The target is a type 1 glutamine amidotransferase-like domain-containing protein from Campylobacter.

Target sequence: MIEMFLCSYFAGAATLFEDYARQNIRAKEVLFIPTAANVEEYRDYVDEAKEAFAKMGFTLEILDVSKASKVEAKAKIGTERVLYVSGGNTFYLLRELKKKDLAGLIADRVRSGELVYVGESAGAMIAAPSVEYASVMDDASGSELVAAQTGLDLVKFYPVVHYGEEPFVQSAAEILKIYGSKLNLTPINNAEAIAVHGDKFEILGR

Starting binder sequence: MPRRRGDPDTVAAELLAGAREARRKGRLEGASKSNRLMVVYKLILAAPVRLSQAAIIRLLMAYGLTLEEARQVVESLERSQ

Predicted starting complex, target first:
């Protein structure tokens, strides 16, 4: 059965994740992908996520897909039981995953129930069918980004992260204004999360 | 340090100089708009004085926001007070 935990800010939803993990995760190892943050200036949320996992008793295996060989990355993603994908640049993250042929592998293993997916911010948004809506929050700087780029397509909704949270109040509201009649948008703030179980989801911390 | 209590115009000038240096070093290249916005937000919170709206708009624009985007952010921050 599909198991996913999608959040805006993992450290801010850590208590929710601890409860979710008690029910749905037996493994104590997490494959930790910080790649989205490689191009970011502010990255404190990555270290905060590592600290939160450590406090819960998880051990982390760090996999930066931008530096790992395709063979190494596929081997680790193909055998691990829990995957965390950090926040950062949504379009950079998808590009790096697709360049190494990892998006399909992640999606297949999550759909089969073999891999639990934990996504923070950009990592949550890539679970959607497409990521164009994230360009309102993150302009497609660098010109290599495709506005209609296909996501992992693991859920039928579109997480709108950091909803109601400064400094993102305006950009999150703008996503709802532009895309609210077109897409099934699911807003979450920094203390909420979306738990996915098979074909159903619930919003935690609301 | 440069964040000591002082003239708001001096603090604003220091923050803008920092933005120029970050661009010169290439640190903003590839960073998402949301991340650049978070950087500015953290700078505003850490500032030893309250910055004017005009100073905040200039700082946001130095980090790559359009004028309209910067105005919307400032309006939202004012409502959060």
């Amino acid at each position: 059965m599909i198991e996913m935990f999608l959040c805006s800010y993992f450290a801010g939803a850590a208590t929710l994740f601890e409860d979710y993990a008690r029910q749905n995760i037996r493994a104590k190892e997490v494959l930790f992908i910080p790649t989205a943050a490689n191009v970011e200036e502010y990255r404190d949320y990555v270290d905060e996520a590592k600290e939160a996992f450590a406090k819960m008793g998880f051990t982390l295996e760090i996999l930066d897909v931008s530096k790992a060989s395709k063979v190494e990355a596929k081997a680790k993603i193909g055998t691990e039981r829990v995957l965390y994908v950090s926040g950062g640049n949504t379009f950079y993250l998808l590009r790096e995953l697709k360049k190494k042929d990892l998006a399909g592998l992640i999606a297949d293993r999550v759909r089969s129930g073999e891999l639990v997916y934990v996504g923070e911010s950009a990592g949550a948004m890539i679970a959607a069918p497409s990521v164009e809506y994230a360009s309102v929050m993150d302009d497609a700087s660098g010109s290599e980004l495709v506005a209609a780029q296909t996501g992992l397509d693991l859920v039928k909704f579109y997480p709108v992260v950091h909803y109601g949270e400064e400094p993102f109040v305006q950009s999150a509201a703008e996503i709802l204004k532009i895309y609210g009649s077109k897409l099934n948008l699911t807003p979450i703030n920094n203390a909420e999360a979306i738990a996915v179980h098979g074909d159903k989801f619930e919003i935690l911390g609301r | 340090m440069p964040r000591r209590r002082g003239d708001p115009d001096t603090v604003a000038a220091e923050l803008l100089a920092g933005a120029r240096e970050a661009r010169r070093k290439g640190r903003l290249e590839g960073a998402s708009k949301s991340n650049r916005l978070m950087v500015v937000y953290k700078l505003i919170l850490a500032a030893p004085v309250r910055l004017s709206q005009a100073a905040i708009i200039r700082l946001l624009m130095a980090y790559g926001l359009t004028l309209e985007e910067a105005r919307q952010v400032v309006e939202s921050l004012e409502r959060s007070q």

All structures and effects described here are a structural model's predictions, unverified by measurement.

## Mutant 1

Q: What is the expected effect of the binder substitution A31M?

A: It is expected to enhance binding, and becomes the baseline. In a binder loop, A31 makes a backbone hydrogen bond with target V39. Methionine gives that up and lies against target E41, while binder S76 loses contact with target Q170. The longer side chain's reach plausibly outweighs these losses.

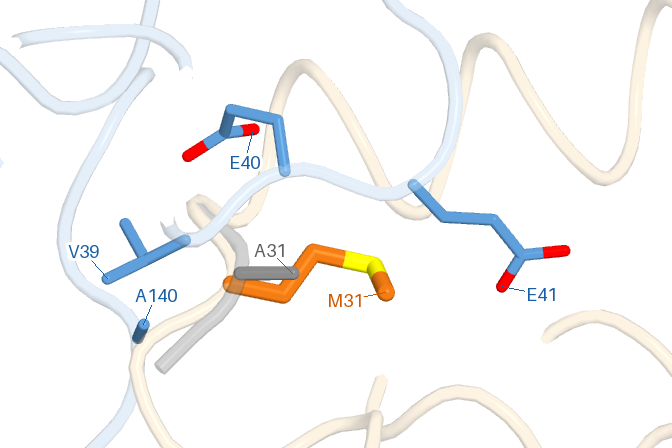
A31M beside target V39, E40 and E41, with the old side chain gray, the new one orange and target residues blue. Only one of the repeated predictions is pictured each time, with dashes for its possible hydrogen bonds; the text follows the consensus of the predictions, so the two can differ.

## Mutant 2

Q: True or false: M31L would favor binding.

A: False; predicted binding is far worse. The contact of M31 with target E41 gives way to an uncertain pose. Leucine is also hydrophobic, so its shorter, branched shape may be the difficulty.

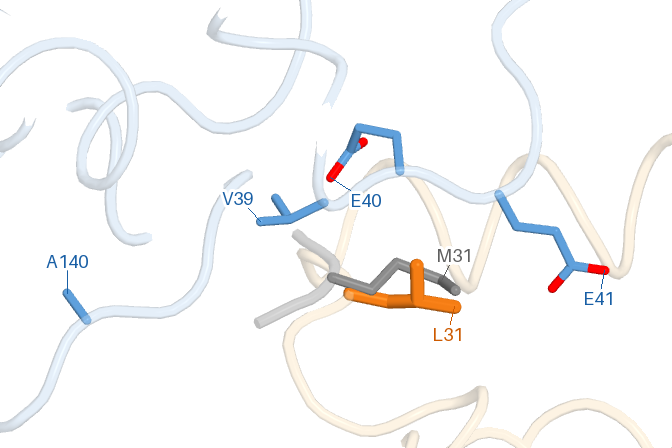
M31L near target V39, E40 and E41.

## Mutant 3

Q: Is K33N with Y41I predicted to improve on the baseline?

A: No, it is a large step backward, and the binder cannot be placed reliably. Both positions are in binder helix 2, where K33 skims target S135 through D139 and Y41 rests against target E166 and P167. Either substitution could be responsible.

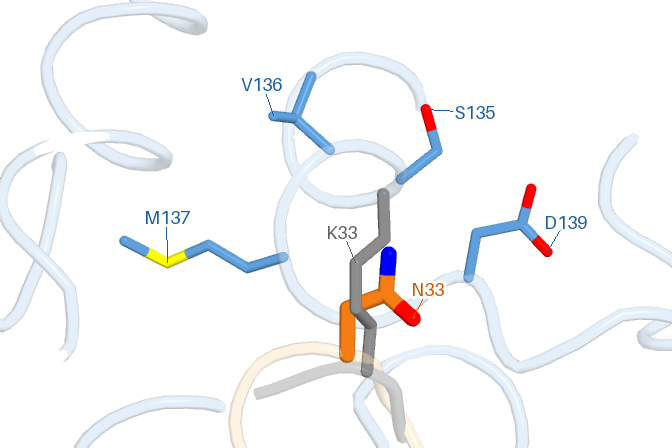
K33N, laid onto the baseline's pose, near target S135, V136, M137 and D139.

## Mutant 4

Q: Does L77A compromise binding?

A: No, it roughly matches the baseline in the prediction, and is not kept. Shortening this helix 4 residue nearly removes its contact with target E166. Binder S76 and S80 also loosen their hold on E166, while S76 regains target Q170. Leucine's bulk seems dispensable.

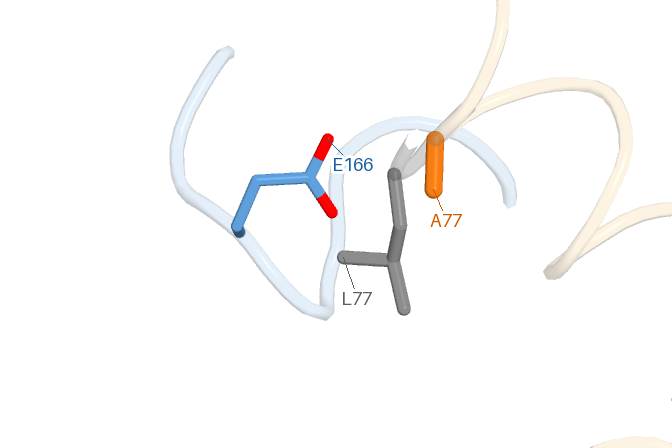
L77A beside target E166.

## Mutant 5

Q: What should we expect from S32R?

A: Greatly diminished binding is predicted, with no dependable pose. Binder loop residue S32 hydrogen bonds to target E40 through both backbone and side chain, and nestles against target N89 and D138. Arginine's charge might suit these acidic neighbors, but it is probably too large for the space.

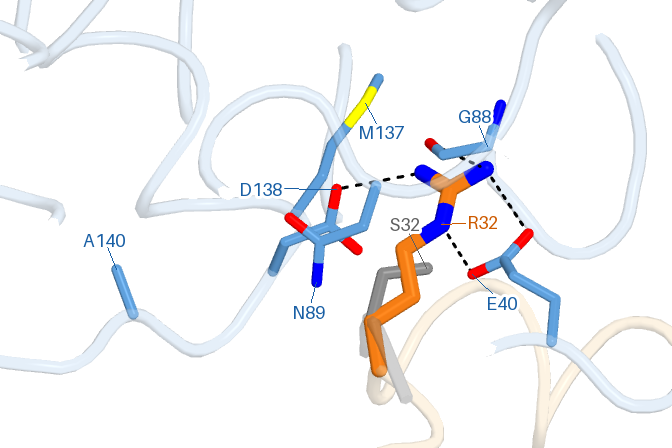
S32R among target E40, N89 and D138.

## Mutant 6

Q: True or false: Y63Q would favor binding.

A: False; the model strongly disfavors it and finds no convincing pose. Y63, in binder helix 3, only grazes target E41, so its contacts do not explain the result. The ring may support the binder's own fold.

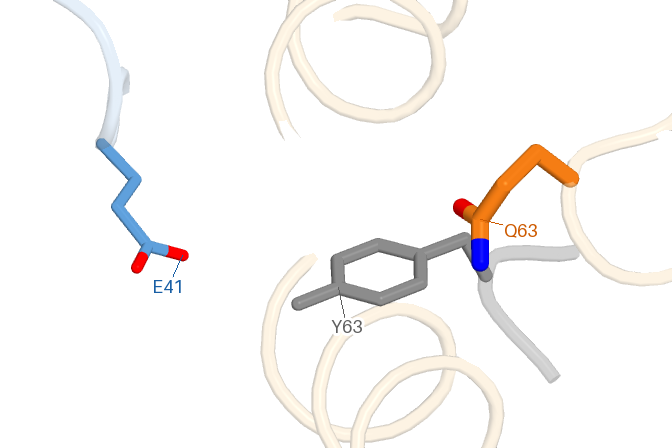
Y63Q near target E41.

## Mutant 7

Q: Is S32N with Y41D a predicted improvement?

A: No, it is far worse, and its placement is uncertain. Asparagine may crowd the spot where serine bonds to target E40. Aspartate replaces the ring lying on target E166 and P167 with a negative charge that could repel E166. We cannot separate the two effects.

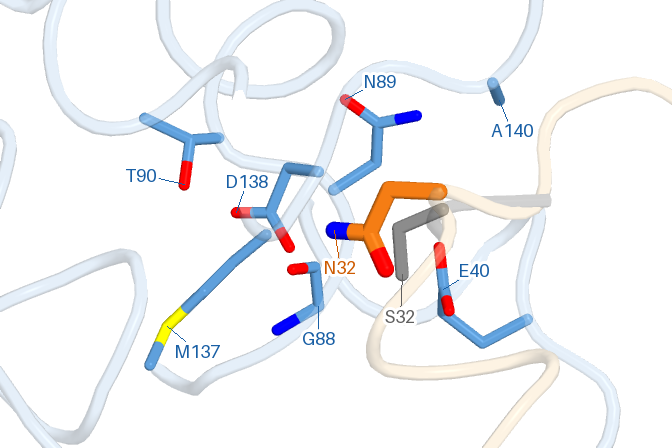
S32N, laid onto the baseline's pose, near target E40, N89 and D138.

## Mutant 8

Q: Does K33M with Y41D compromise binding?

A: Yes, severely in the prediction, leaving no trustworthy pose. Methionine removes a positive charge near target D138 and D139, while aspartate again removes the ring beside target P167. Y41D is shared with the previous mutant, which makes it a suspect without clearing K33M.

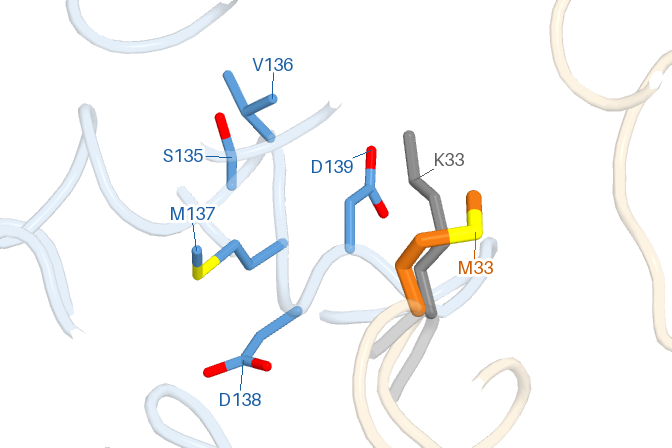
K33M, laid onto the baseline's pose, near target V136, M137, D138 and D139.

## Mutant 9

Q: How is K33S with S34Y expected to affect binding?

A: It is expected to diminish binding sharply, and the pose is unresolved. Binder S34, in helix 2, hydrogen bonds to target D138 and the M137 backbone, and fits against M137 and F168. Tyrosine may overfill this niche, though losing the lysine could also matter.

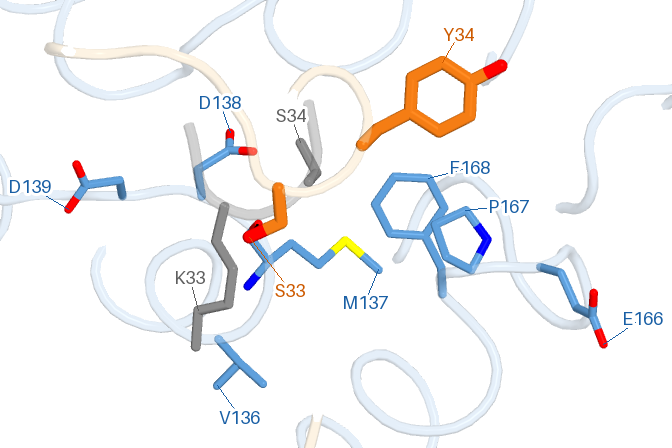
S34Y and K33S near target M137, D138, D139 and F168.

## Mutant 10

Q: True or false: Y41N alone would favor binding.

A: False; predicted binding falls steeply, with no reliable placement. This isolates binder position 41. Tyrosine's broad ring probably covers target P167 and E166 as a small polar side chain cannot. Losing it could also explain the mutants carrying isoleucine or aspartate here.

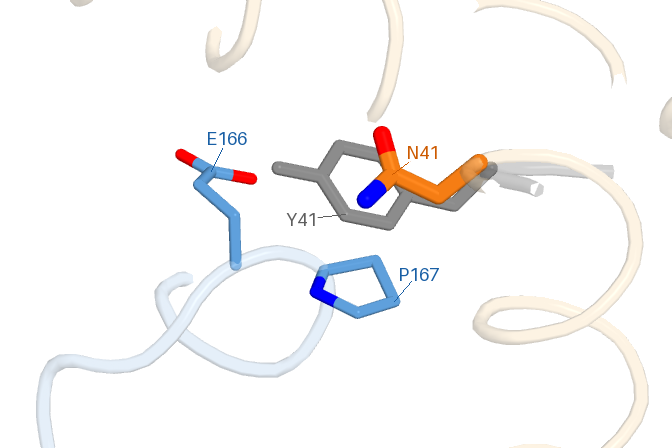
Y41N beside target E166 and P167.

## Mutant 11

Q: Is L77M predicted to be an improvement?

A: No, it is roughly equal, so leucine stays. Methionine only brushes target E166, and binder S76 loses its hydrogen bond to that residue. As with alanine, loosening this contact appears to cost little.

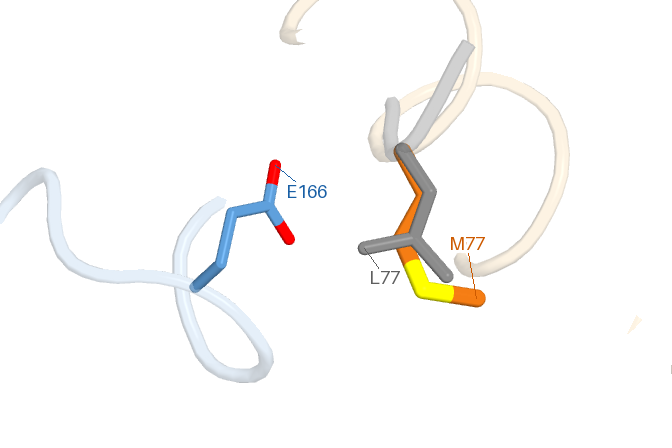
L77M beside target E166.

## Mutant 12

Q: Does S34H compromise binding?

A: Yes, predicted binding is worse. Histidine preserves the hydrogen bonds to target D138 and the M137 backbone, and still meets target F168, but loses the close packing against M137. Together with the tyrosine mutant, this suggests that the niche prefers a small residue.

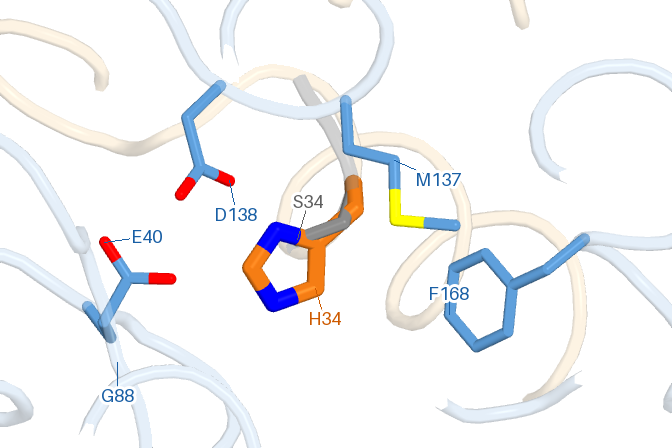
S34H among target M137, D138 and F168.

## Mutant 13

Q: What is the expected effect of K42L with Q72R?

A: Binding is expected to improve, and both enter the baseline. In binder helix 2, leucine takes over lysine's contact with target Y42, plausibly offering the ring a better nonpolar partner. In helix 4, arginine still touches target Q170 but lacks glutamine's hydrogen bond. Binder S76 trades its bond to target E166 for contact with Q170. Neither substitution can take sole credit.

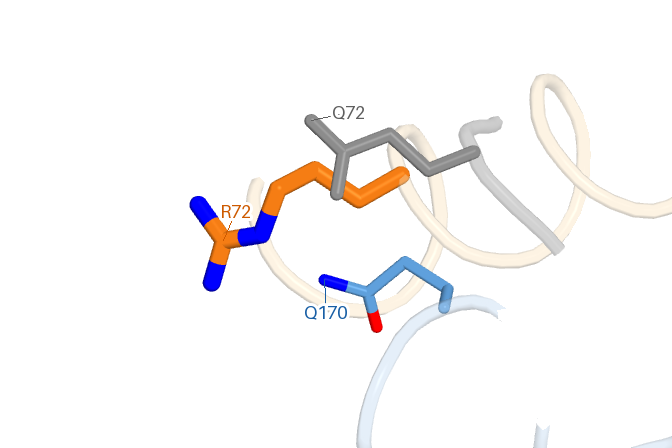
Q72R beside target Q170.

## Mutant 14

Q: True or false: E29R with L42Q would favor binding.

A: False; the prediction disfavors it. Binder loop residue E29 grazes target V39, whereas arginine finds no lasting partner. Glutamine still meets target Y42, but with a polar tip. Binder K33 and S76 lose contact with target D139 and Q170, respectively, although S76 bonds to target E166 again.

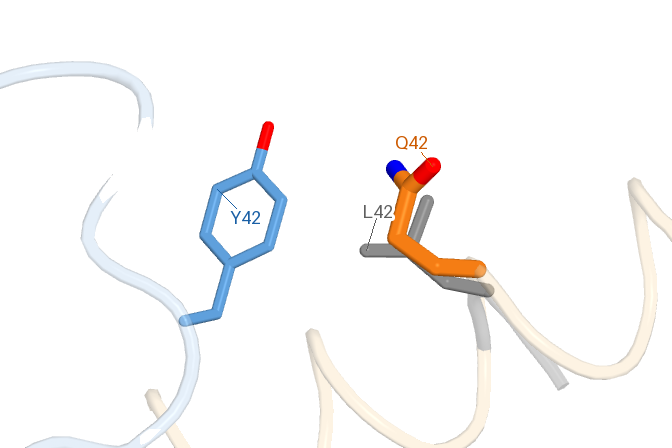
L42Q beside target Y42.

## Mutant 15

Q: Is L42Q by itself a predicted improvement?

A: No, it is a step backward. Contact with target Y42 persists, binder R27 gains a salt bridge to target E41, and binder S76 a hydrogen bond to target E166. The decline despite these gains suggests that leucine's nonpolar surface matters against the ring.

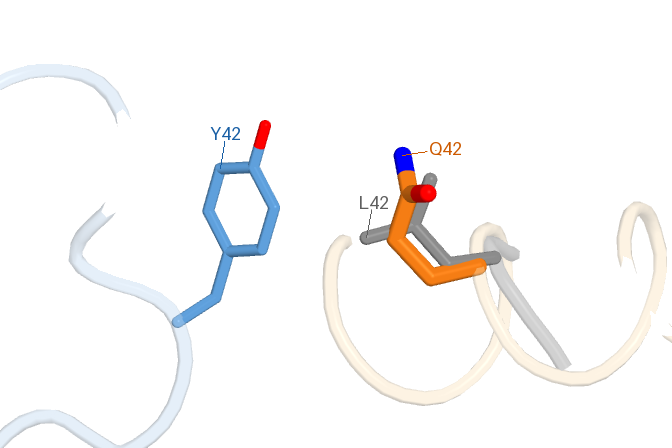
L42Q on its own, beside target Y42.

## Mutant 16

Q: Does R20A with L42Q compromise binding?

A: Yes, the model rates it below the baseline. Position 20, in binder helix 1, has no stable target contact as either residue. The R27 and S76 gains recur, while binder K33 loses target D139. Glutamine against target Y42 may be explanation enough.

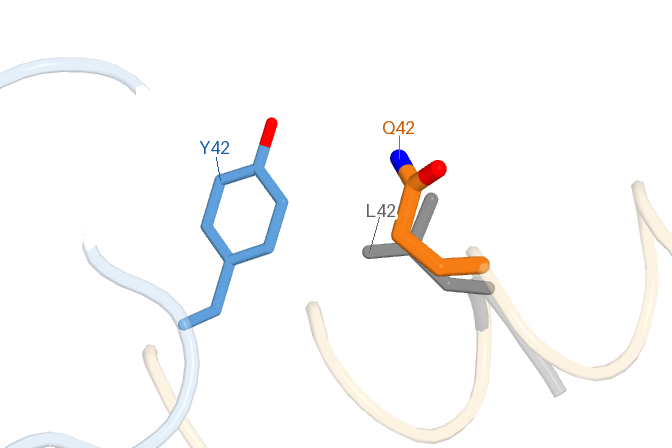
L42Q next to target Y42.

## Mutant 17

Q: What should we expect from G30I with M31N?

A: Binding is expected to be much weaker. Binder G30 loses its backbone hydrogen bond to target N89, and isoleucine only skims target V39 and E40. Asparagine exchanges methionine's packing against target E41 for contact with E40 and a bond to the E41 backbone. Binder R36 and S76 gain polar links to target D139 and E166, respectively, without rescuing the result. The loop may need glycine's flexibility, methionine's reach, or both.

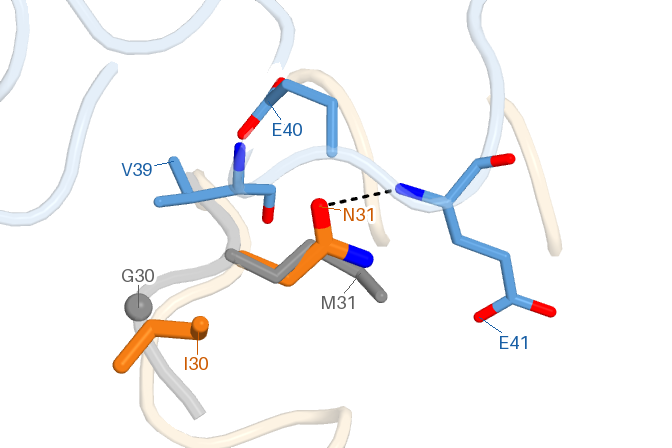
M31N and G30I near target V39, E40 and E41.

## What the target wants

The best design is mutant 13, which carries A31M, K42L and Q72R and is predicted to bind far better than the start.

Final binder sequence: MPRRRGDPDTVAAELLAGAREARRKGRLEGMSKSNRLMVVYLLILAAPVRLSQAAIIRLLMAYGLTLEEARRVVESLERSQ

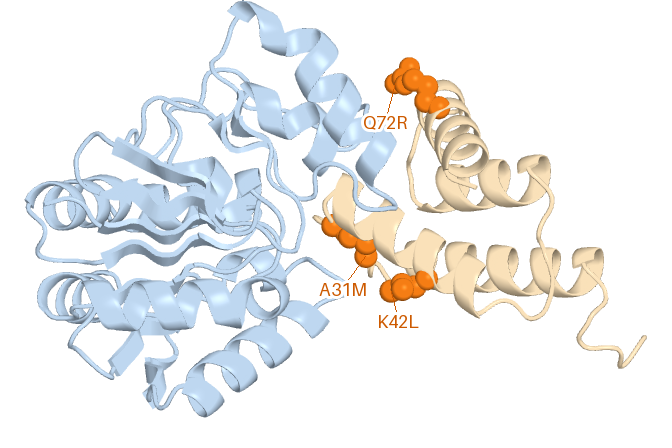
The final complex, with the target pale blue, the binder pale orange and side chains that differ from the start as orange spheres.

The modelled interface rests mainly on binder positions 30 to 42. The predictions favor methionine at 31 against target E41, and small serines at 32 and 34, bonding to target E40 and D138, respectively. They favor tyrosine at 41 over target E166 and P167, and nonpolar leucine at 42 against target Y42.

Binder N35 bonds to the target backbone, and L37 and M38 cover target P167 and F168, but these go untested. G30 and K33 change only in pairs, so keeping them is a precaution. In helix 4, position 77 tolerates alanine or methionine, and the separate value of R72 is unknown.

The predictions argue against enlarging 32 or 34, putting leucine at 31 or glutamine at 42, and removing the ring at 41 or 63. Extra hydrogen bonds and salt bridges elsewhere do not appear to make up for a poorer fit in this central stretch.